A glutamate on a β-strand, with threonine, isoleucine and valine side chains nearby, marks this site on a bacterial DUF5666 domain-containing protein. None of the binders discussed has been made or assayed, so every structure and binding effect is a prediction.

Target sequence: MKRWILWLAAGIAISVMAGHAHHSIAGVYDSSRQVTIEGIVTEFQFVNPHPFVTVEVKQDSGGAQQWRLDMDNLRELVQAGMTSQTLKPGDRIVVTGSPARAKSQSLYIRRLDRPADGFQYEQVGNSPRIRTPR

Starting nanobody (VHH): QVQLVESGGGMVQPGGSLRLSCAASGFTISDYYMSWVRRAPGKGPEWVSTISDRTGIPYYADSVKGRFTISRDNAKNTLYLQMNSLKPEDTALYYCARNRSGIIDDLDFSHWGQGTQVTVSS

Backbone model:
């Protein structure tokens, strides 16, 4: 009993370490796929380690689904000219991103547009770029 | 019964224009995201354009931006696609489709029409 439990524990630890080694962006998000959504911002968290946006996406069955939209690290976004005020609750945005492999309703943002004022965000390689309104 | 009926396809020369229409019945078109999807010979379906529900904000695939314009007439319950500067690559069967949600380009539509053929050749 105890000896093969130790083997299972060692096997679990190895699996966890291997899984941990694949927790990069490409490990979490499927870069071979892209999905585009339109939604209303509910929250913008401009924080370490990864800023994120939540949005409500309308369903034809009624109601709305909550989506989580992840961004690169905070330092890169600040260097691109973003602040905690760049996106606000109530903003209508269009986001193209890579879906998470293991979670529904989750994207890594590749492009974000706010049609009302022409704000644009794009992840180009490892560097975010923005075009500010006016 | 939800129905989508496309019309306005035809044969045109490169650089020409066409306007596609999609007459919708059984639902109010402005309550839904509505899309144009095309299927070229030997290829799978390709998303072309979507117009958002109440706000009417248009979205386009990169291959058609600046050349195509999606619009609607809510009084006639009709969706349109104005296609300008047509290229041989635009040759396809064009479908009107009703989106399931604010997911724009997923190709997961609740309803399609039968399609209208657009052929661009000299």
């Amino acid at each position: 009993m105890k000896r093969w439990i130790l083997w299972l524990a060692a096997g679990i630890a190895i699996s966890v370490m291997a899984g941990h080694a694949h927790h990069s962006i490409a490990g979490v998000y499927d870069s071979s796929r892209q999905v585009t959504i339109e939604g209303i911002v509910t929250e913008f968290q401009f924080v370490n380690p990864h800023p994120f946006v939540t949005v409500e996406v309308k369903q034809d069955s009624g109601g709305a689904q909550q989506w989580r939209l992840d961004m690169d690290n905070l330092r890169e976004l600040v260097q691109a000219g973003m602040t905690s005020q760049t996106l606000k609750p109530g903003d209508r945005i269009v986001v193209t991103g890579s879906p998470a492999r293991a979670k529904s309703q989750s994207l890594y943002i590749r492009r974000l547009d706010r049609p009302a004022d022409g704000f644009q965000y794009e992840q180009v390689g490892n560097s975010p770029r923005i075009r500010t309104p006016r | 019964q939800v129905q989508l009926v496309e019309s306005g396809g035809g044969m045109v020369q490169p650089g020409g224009s066409l306007r596609l229409s999609c007459a919708a019945s059984g639902f109010t078109i402005s309550d839904y995201y509505m899309s144009w999807v095309r299927r070229a010979p030997g290829k799978g379906p390709e998303w072309v354009s979507t117009i958002s529900d109440r706000t009417g904000i248009p979205y386009y695939a990169d291959s058609v931006k600046g050349r195509f314009t999606i619009s609607r007439d809510n009084a006639k319950n009709t969706l349109y696609l104005q296609m300008n500067s047509l290229k041989p690559e635009d040759t396809a069967l064009y479908y009107c489709a009703r989106n399931r949600s604010g997911i724009i380009d997923d190709l997961d539509f609740s309803h399609w029409g039968q399609g209208t053929q657009v052929t661009v050749s000299s």

Numbering runs sequentially along each chain, with no antibody scheme. The glutamate is target E38, initially hydrogen-bonded by binder Y33 and Y59. The binder's CDR3 pairs backbone to backbone with target T36, E38, K58 and D60. Each step changes the parent sequence, meaning the best binder so far, and only improvements carry forward.

The first step looks at G102K, I104H and D105T in CDR3. Predicted call: greatly reduced binding. In the parent, these positions hydrogen-bond to target T36, E38 and K58. The variant has no reliable pose; lysine may crowd the close backbone pairing, but its effect is not isolated.

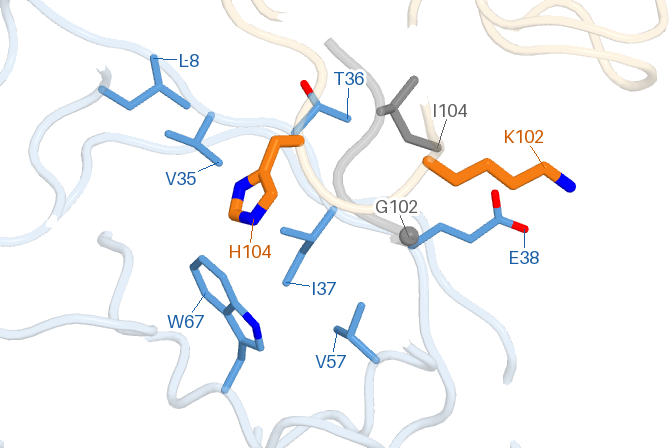
G102K and I104H near target T36, I37 and E38, with old side chains gray, new ones orange and target residues blue. Dashes in these pictures mark polar contacts in a single prediction; the text goes by what most predictions agree on, which may be fewer bonds.

Against the parent sequence, Y33F, T55A and R100Q are predicted to be far worse. Phenylalanine lacks the CDR1 hydroxyl that bonds to target E38, and alanine trims the CDR2 side chain resting against target R92. Either loss could matter, though the new contacts are uncertain.

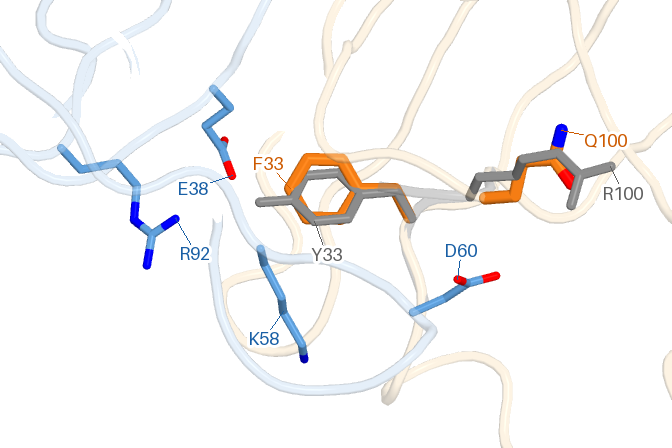
R100Q and Y33F overlaid on the parent pose, near target E38 and D60.

The variant with D53T, Y59I and I104F has much lower predicted affinity than the parent. It cannot be placed with confidence. CDR2 gives up the charge that pairs with target K58 and a hydroxyl that bonds to E38, while CDR3 must fit a ring beside target T36 and I37.

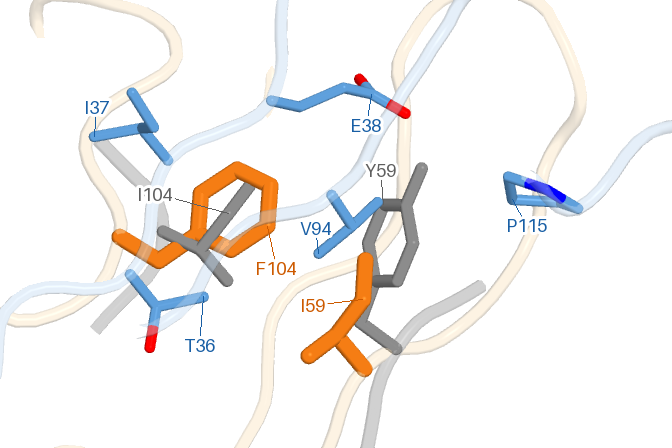
I104F and Y59I near target T36, I37, E38 and V94.

Next come Y32F, Y33W and R100V, predicted to reduce binding sharply. The parent's CDR1 tyrosines meet target D60 and E38, and its R100 backbone bonds to D60. Tryptophan may fit poorly beside the glutamate, but no dependable pose confirms that.

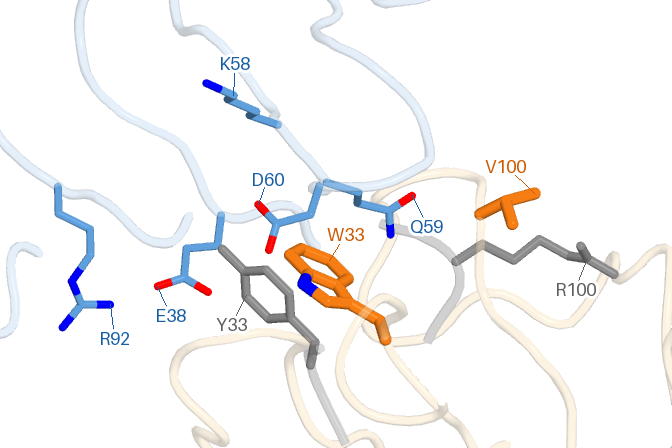
Y33W and R100V near target E38, K58 and D60.

S52D, Y59L and S101N compute as far worse than the parent sequence. Binder S52 only grazes target E38, Y59 bonds to it, and S101 lies against target Q59. The new arrangement is unresolved, but adding an acid beside E38 while removing a donor is plausibly unfavorable.

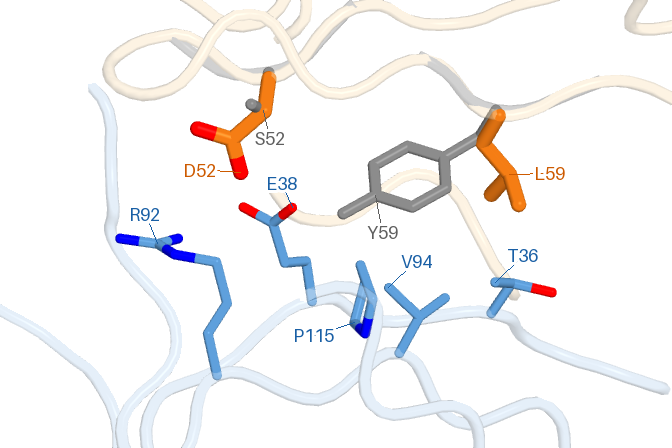
Y59L and S52D overlaid on the parent pose, near target E38 and V94.

With T55Q, N99Y and R100Q, modelled affinity is much lower. The parent's T55 touches target R92, while its N99 brushes D60 and R100 bonds to that residue's backbone. Added bulk or lost positive charge near the acid may be responsible, though no clear pose emerges.

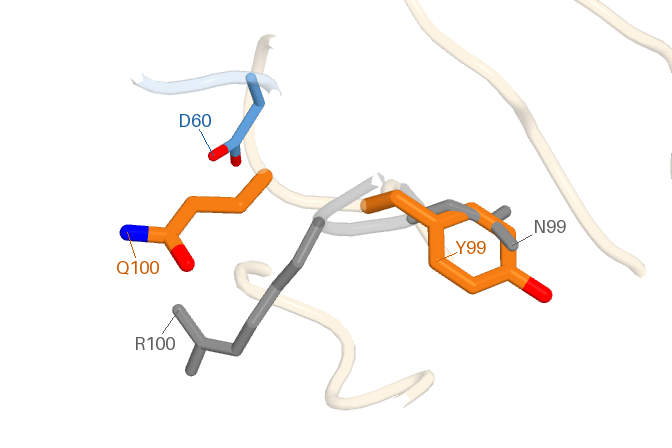
R100Q and N99Y overlaid on the parent pose, beside target D60.

For Y33R, N99Q and S101A, the predicted call is a large loss of binding. Arginine could in principle pair with target E38, but it replaces a ring that both packs and hydrogen-bonds there. The CDR3 changes sit by target Q59 and D60, and without a trustworthy pose the cause stays open.

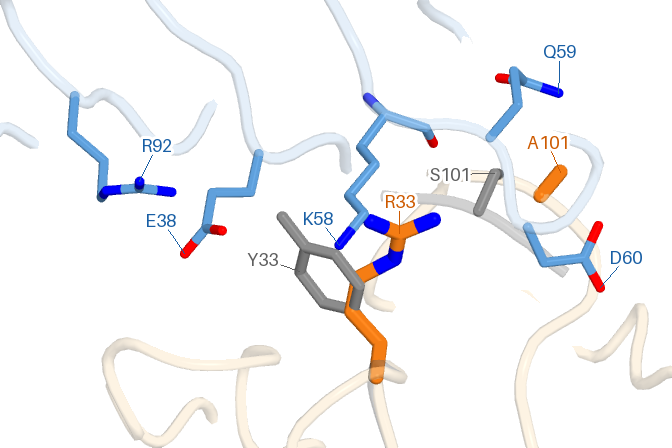
Y33R and S101A overlaid on the parent pose, near target E38 and Q59.

Set against the parent sequence, Y59N is predicted to be better. The shorter CDR2 side chain keeps contact with target V94 but leaves E38. Binder S52 now hydrogen-bonds to that glutamate, and binder D62 forms a salt bridge with target R111, although binder I104 loses contact with target I37. The gain may come from this redistribution, and Y59N carries forward.

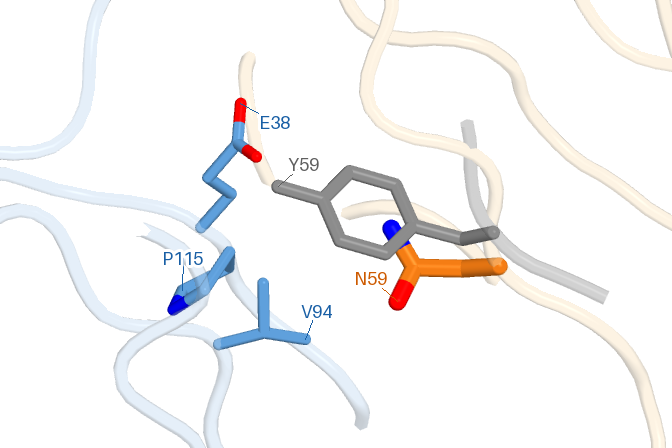
Y59N near target E38, V94 and P115.

The Y33N, S52Y and I103H variant has far lower expected affinity than the new parent. It replaces two hydrogen-bond partners of target E38 and puts a polar ring where isoleucine nestles against target I37 and W67. Both patches may suffer, though its placement is uncertain.

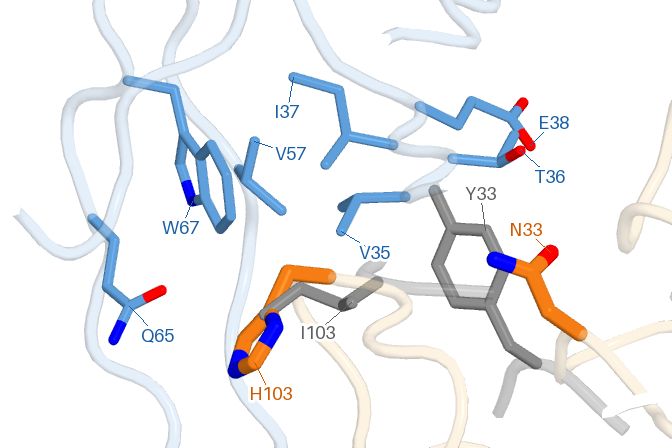
I103H and Y33N near target I37, E38 and W67.

This step looks at D31E, S101G and I103N. Predicted call: much weaker binding. Binder D31 is marginal to target K58, so likelier causes are a looser CDR3 beside target Q59 and an amide facing hydrophobic I37 and W67. No reliable pose tests either idea.

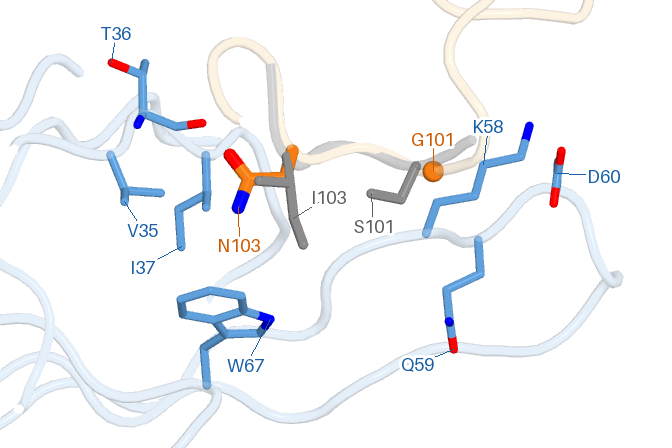
I103N and S101G overlaid on the parent pose, near target I37, Q59 and W67.

G102A alone computes as far worse than the parent sequence. The backbone bonds to target E38 and K58 survive, and the added methyl touches E38. However, binder N59 leaves target V94, and binder D62 loses its salt bridge to target R111. The methyl may shift the binder at the expense of those contacts.

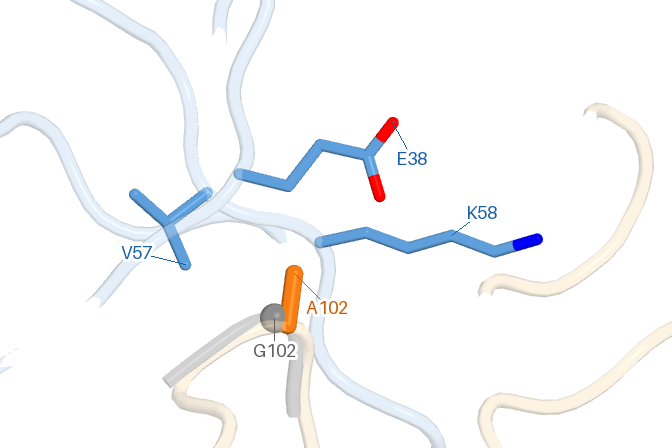
G102A near target E38, V57 and K58.

The variant carrying Y32K, R100K and I103V has higher predicted affinity. In CDR1, K32 keeps tyrosine's contact with target D60 and adds a salt bridge, and binder R98 gains one to the same acid. Binder K100 retains the backbone bond to D60, while V103 still rests on target I37 and W67. Charge pairing is the likeliest explanation, though no change is isolated. All three carry forward.

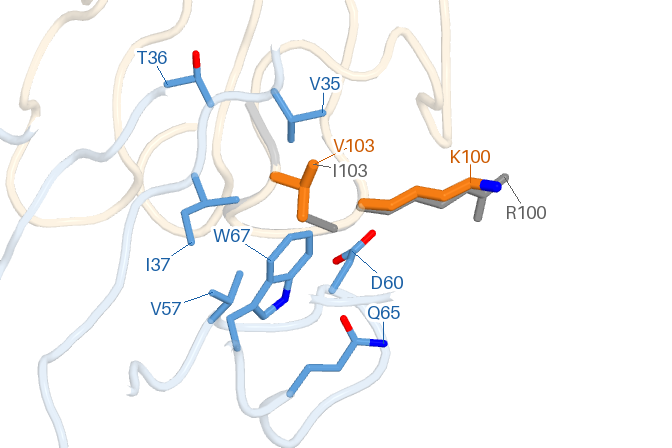
I103V and R100K near target I37, D60 and W67.

Next are N59Y, G102A and D105N, predicted to enhance binding. The restored Y59 keeps contact with target V94, bonds to E38 and reaches T36. Binder A102 holds its backbone bonds and touches E38. Binder N105 bonds to the backbones of target Q34 and T36, where aspartate bonded only to T36.

Elsewhere, binder I104 gains packing against target I37 and E38, and binder S110 bonds to target D60. Binder R54 no longer sits close to the like-charged target K58, though the binder's salt bridge to target R111 goes. Alanine is unfavorable on its own earlier, and tyrosine reverses an earlier gain, so their value appears to depend on their neighbors. All three changes join the parent sequence.

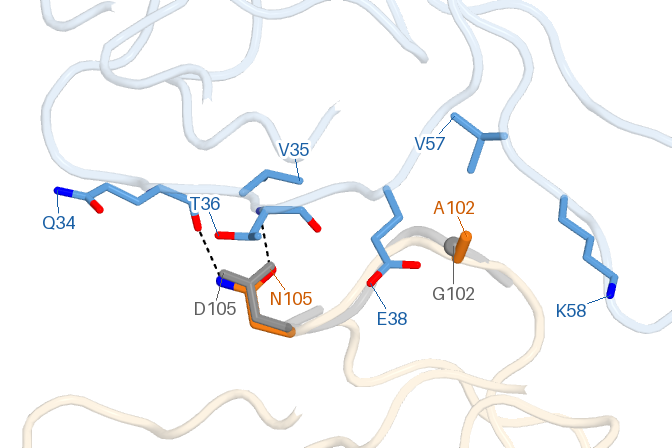
G102A and D105N near target Q34, T36, E38 and K58.

Relative to that parent, I104L is predicted to be worse. Leucine keeps the backbone bond and packing at target T36 but loses I37 and E38, and binder Y59 slips off T36. Isoleucine's branch near the backbone seems to fit this strand better.

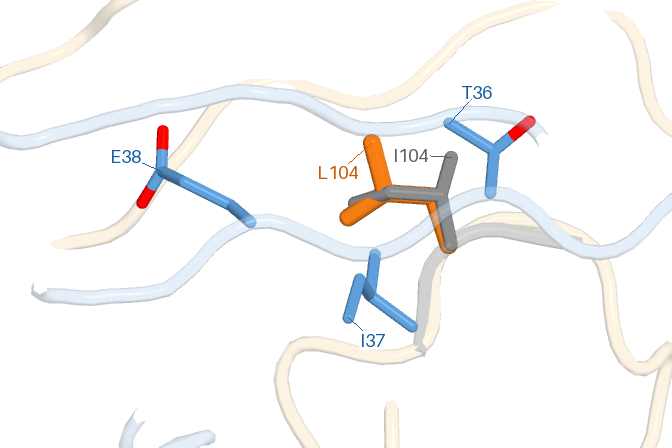
I104L near target T36, I37 and E38.

With S101T, A102P and S110D, computed affinity is much lower. Proline lacks the backbone NH at a position that pairs with target E38 and K58, and aspartate brings a like charge to where serine bonds to target D60. Both are plausible causes, but the pose is unresolved.

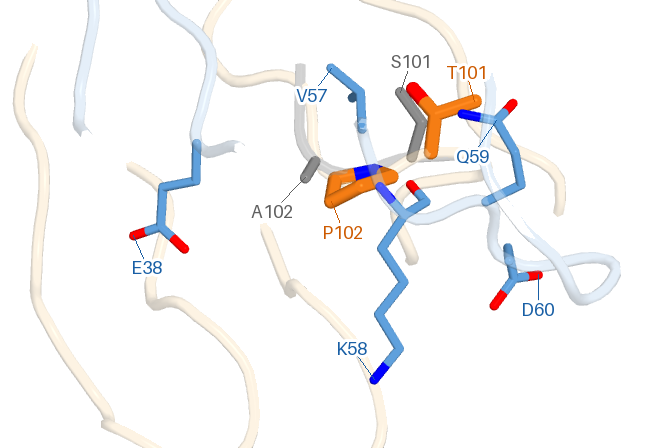
A102P and S101T overlaid on the parent pose, near target E38, K58 and Q59.

For A102R, V103M and S110K, the predicted call is greatly reduced binding. Longer side chains replace compact ones against target E38, the I37 and W67 patch, and D60. Crowding may outweigh any charge attraction, though the variant has no dependable placement.

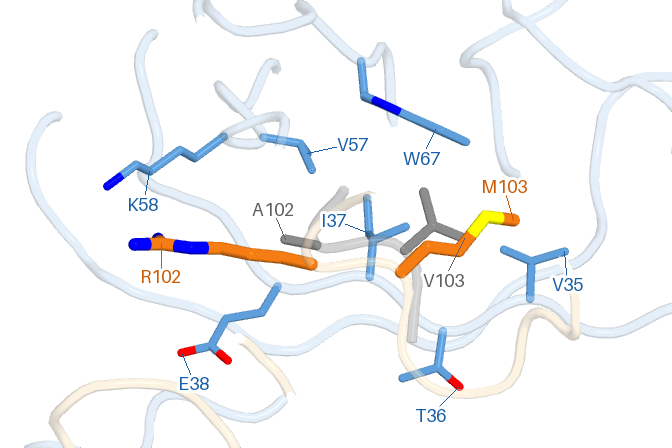
A102R and V103M near target I37, E38 and W67.

Y33K, S101E and I104N compute as far worse than the parent sequence. They remove the ring at target E38, add an acid by target Q59 and D60, and put a polar group against target T36 and I37. With no clear pose, their effects cannot be separated.

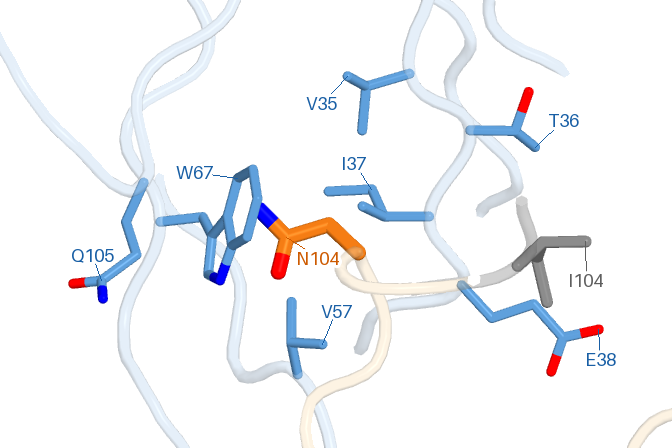
I104N overlaid on the parent pose, near target T36, I37 and E38.

The best design overall carries Y32K, R100K, G102A, I103V and D105N, with position 59 back to tyrosine. It is predicted to bind far better than the start, through a confidently modelled interface.

Its sequence: QVQLVESGGGMVQPGGSLRLSCAASGFTISDKYMSWVRRAPGKGPEWVSTISDRTGIPYYADSVKGRFTISRDNAKNTLYLQMNSLKPEDTALYYCARNKSAVINDLDFSHWGQGTQVTVSS

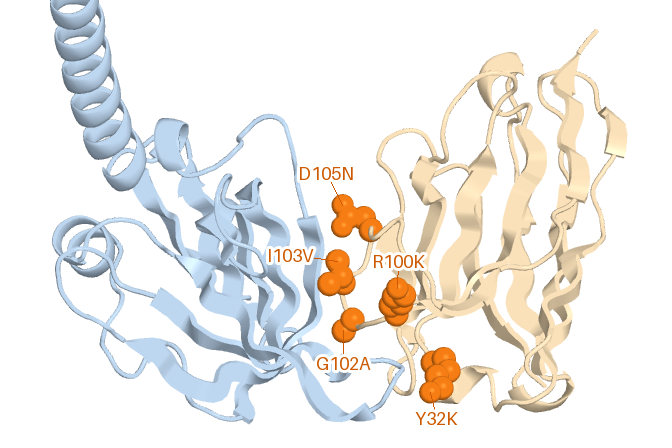
The whole final complex, with the target pale blue, the binder pale orange and side chains that differ from the start as orange spheres.

The predictions favor a CDR3 whose backbone pairs with target T36, E38, K58 and D60. That means a small residue at binder 102, a β-branched hydrophobe at 103 against target I37 and W67, and isoleucine at 104. Binder Y33 and Y59 supply hydrogen bonds to target E38, and binder D53 pairs with target K58. Around target D60, the favored arrangement has positive charges at binder 32 and 98 and serine at 110. Binder Y59, A102 and N105 are supported as a set, and not individually.

The predictions disfavor leucine at binder 104. On the weaker evidence of combined changes, they also argue against replacing binder Y33, putting proline or long side chains at 102, making 103 or 104 polar, and adding acids beside target E38 or D60.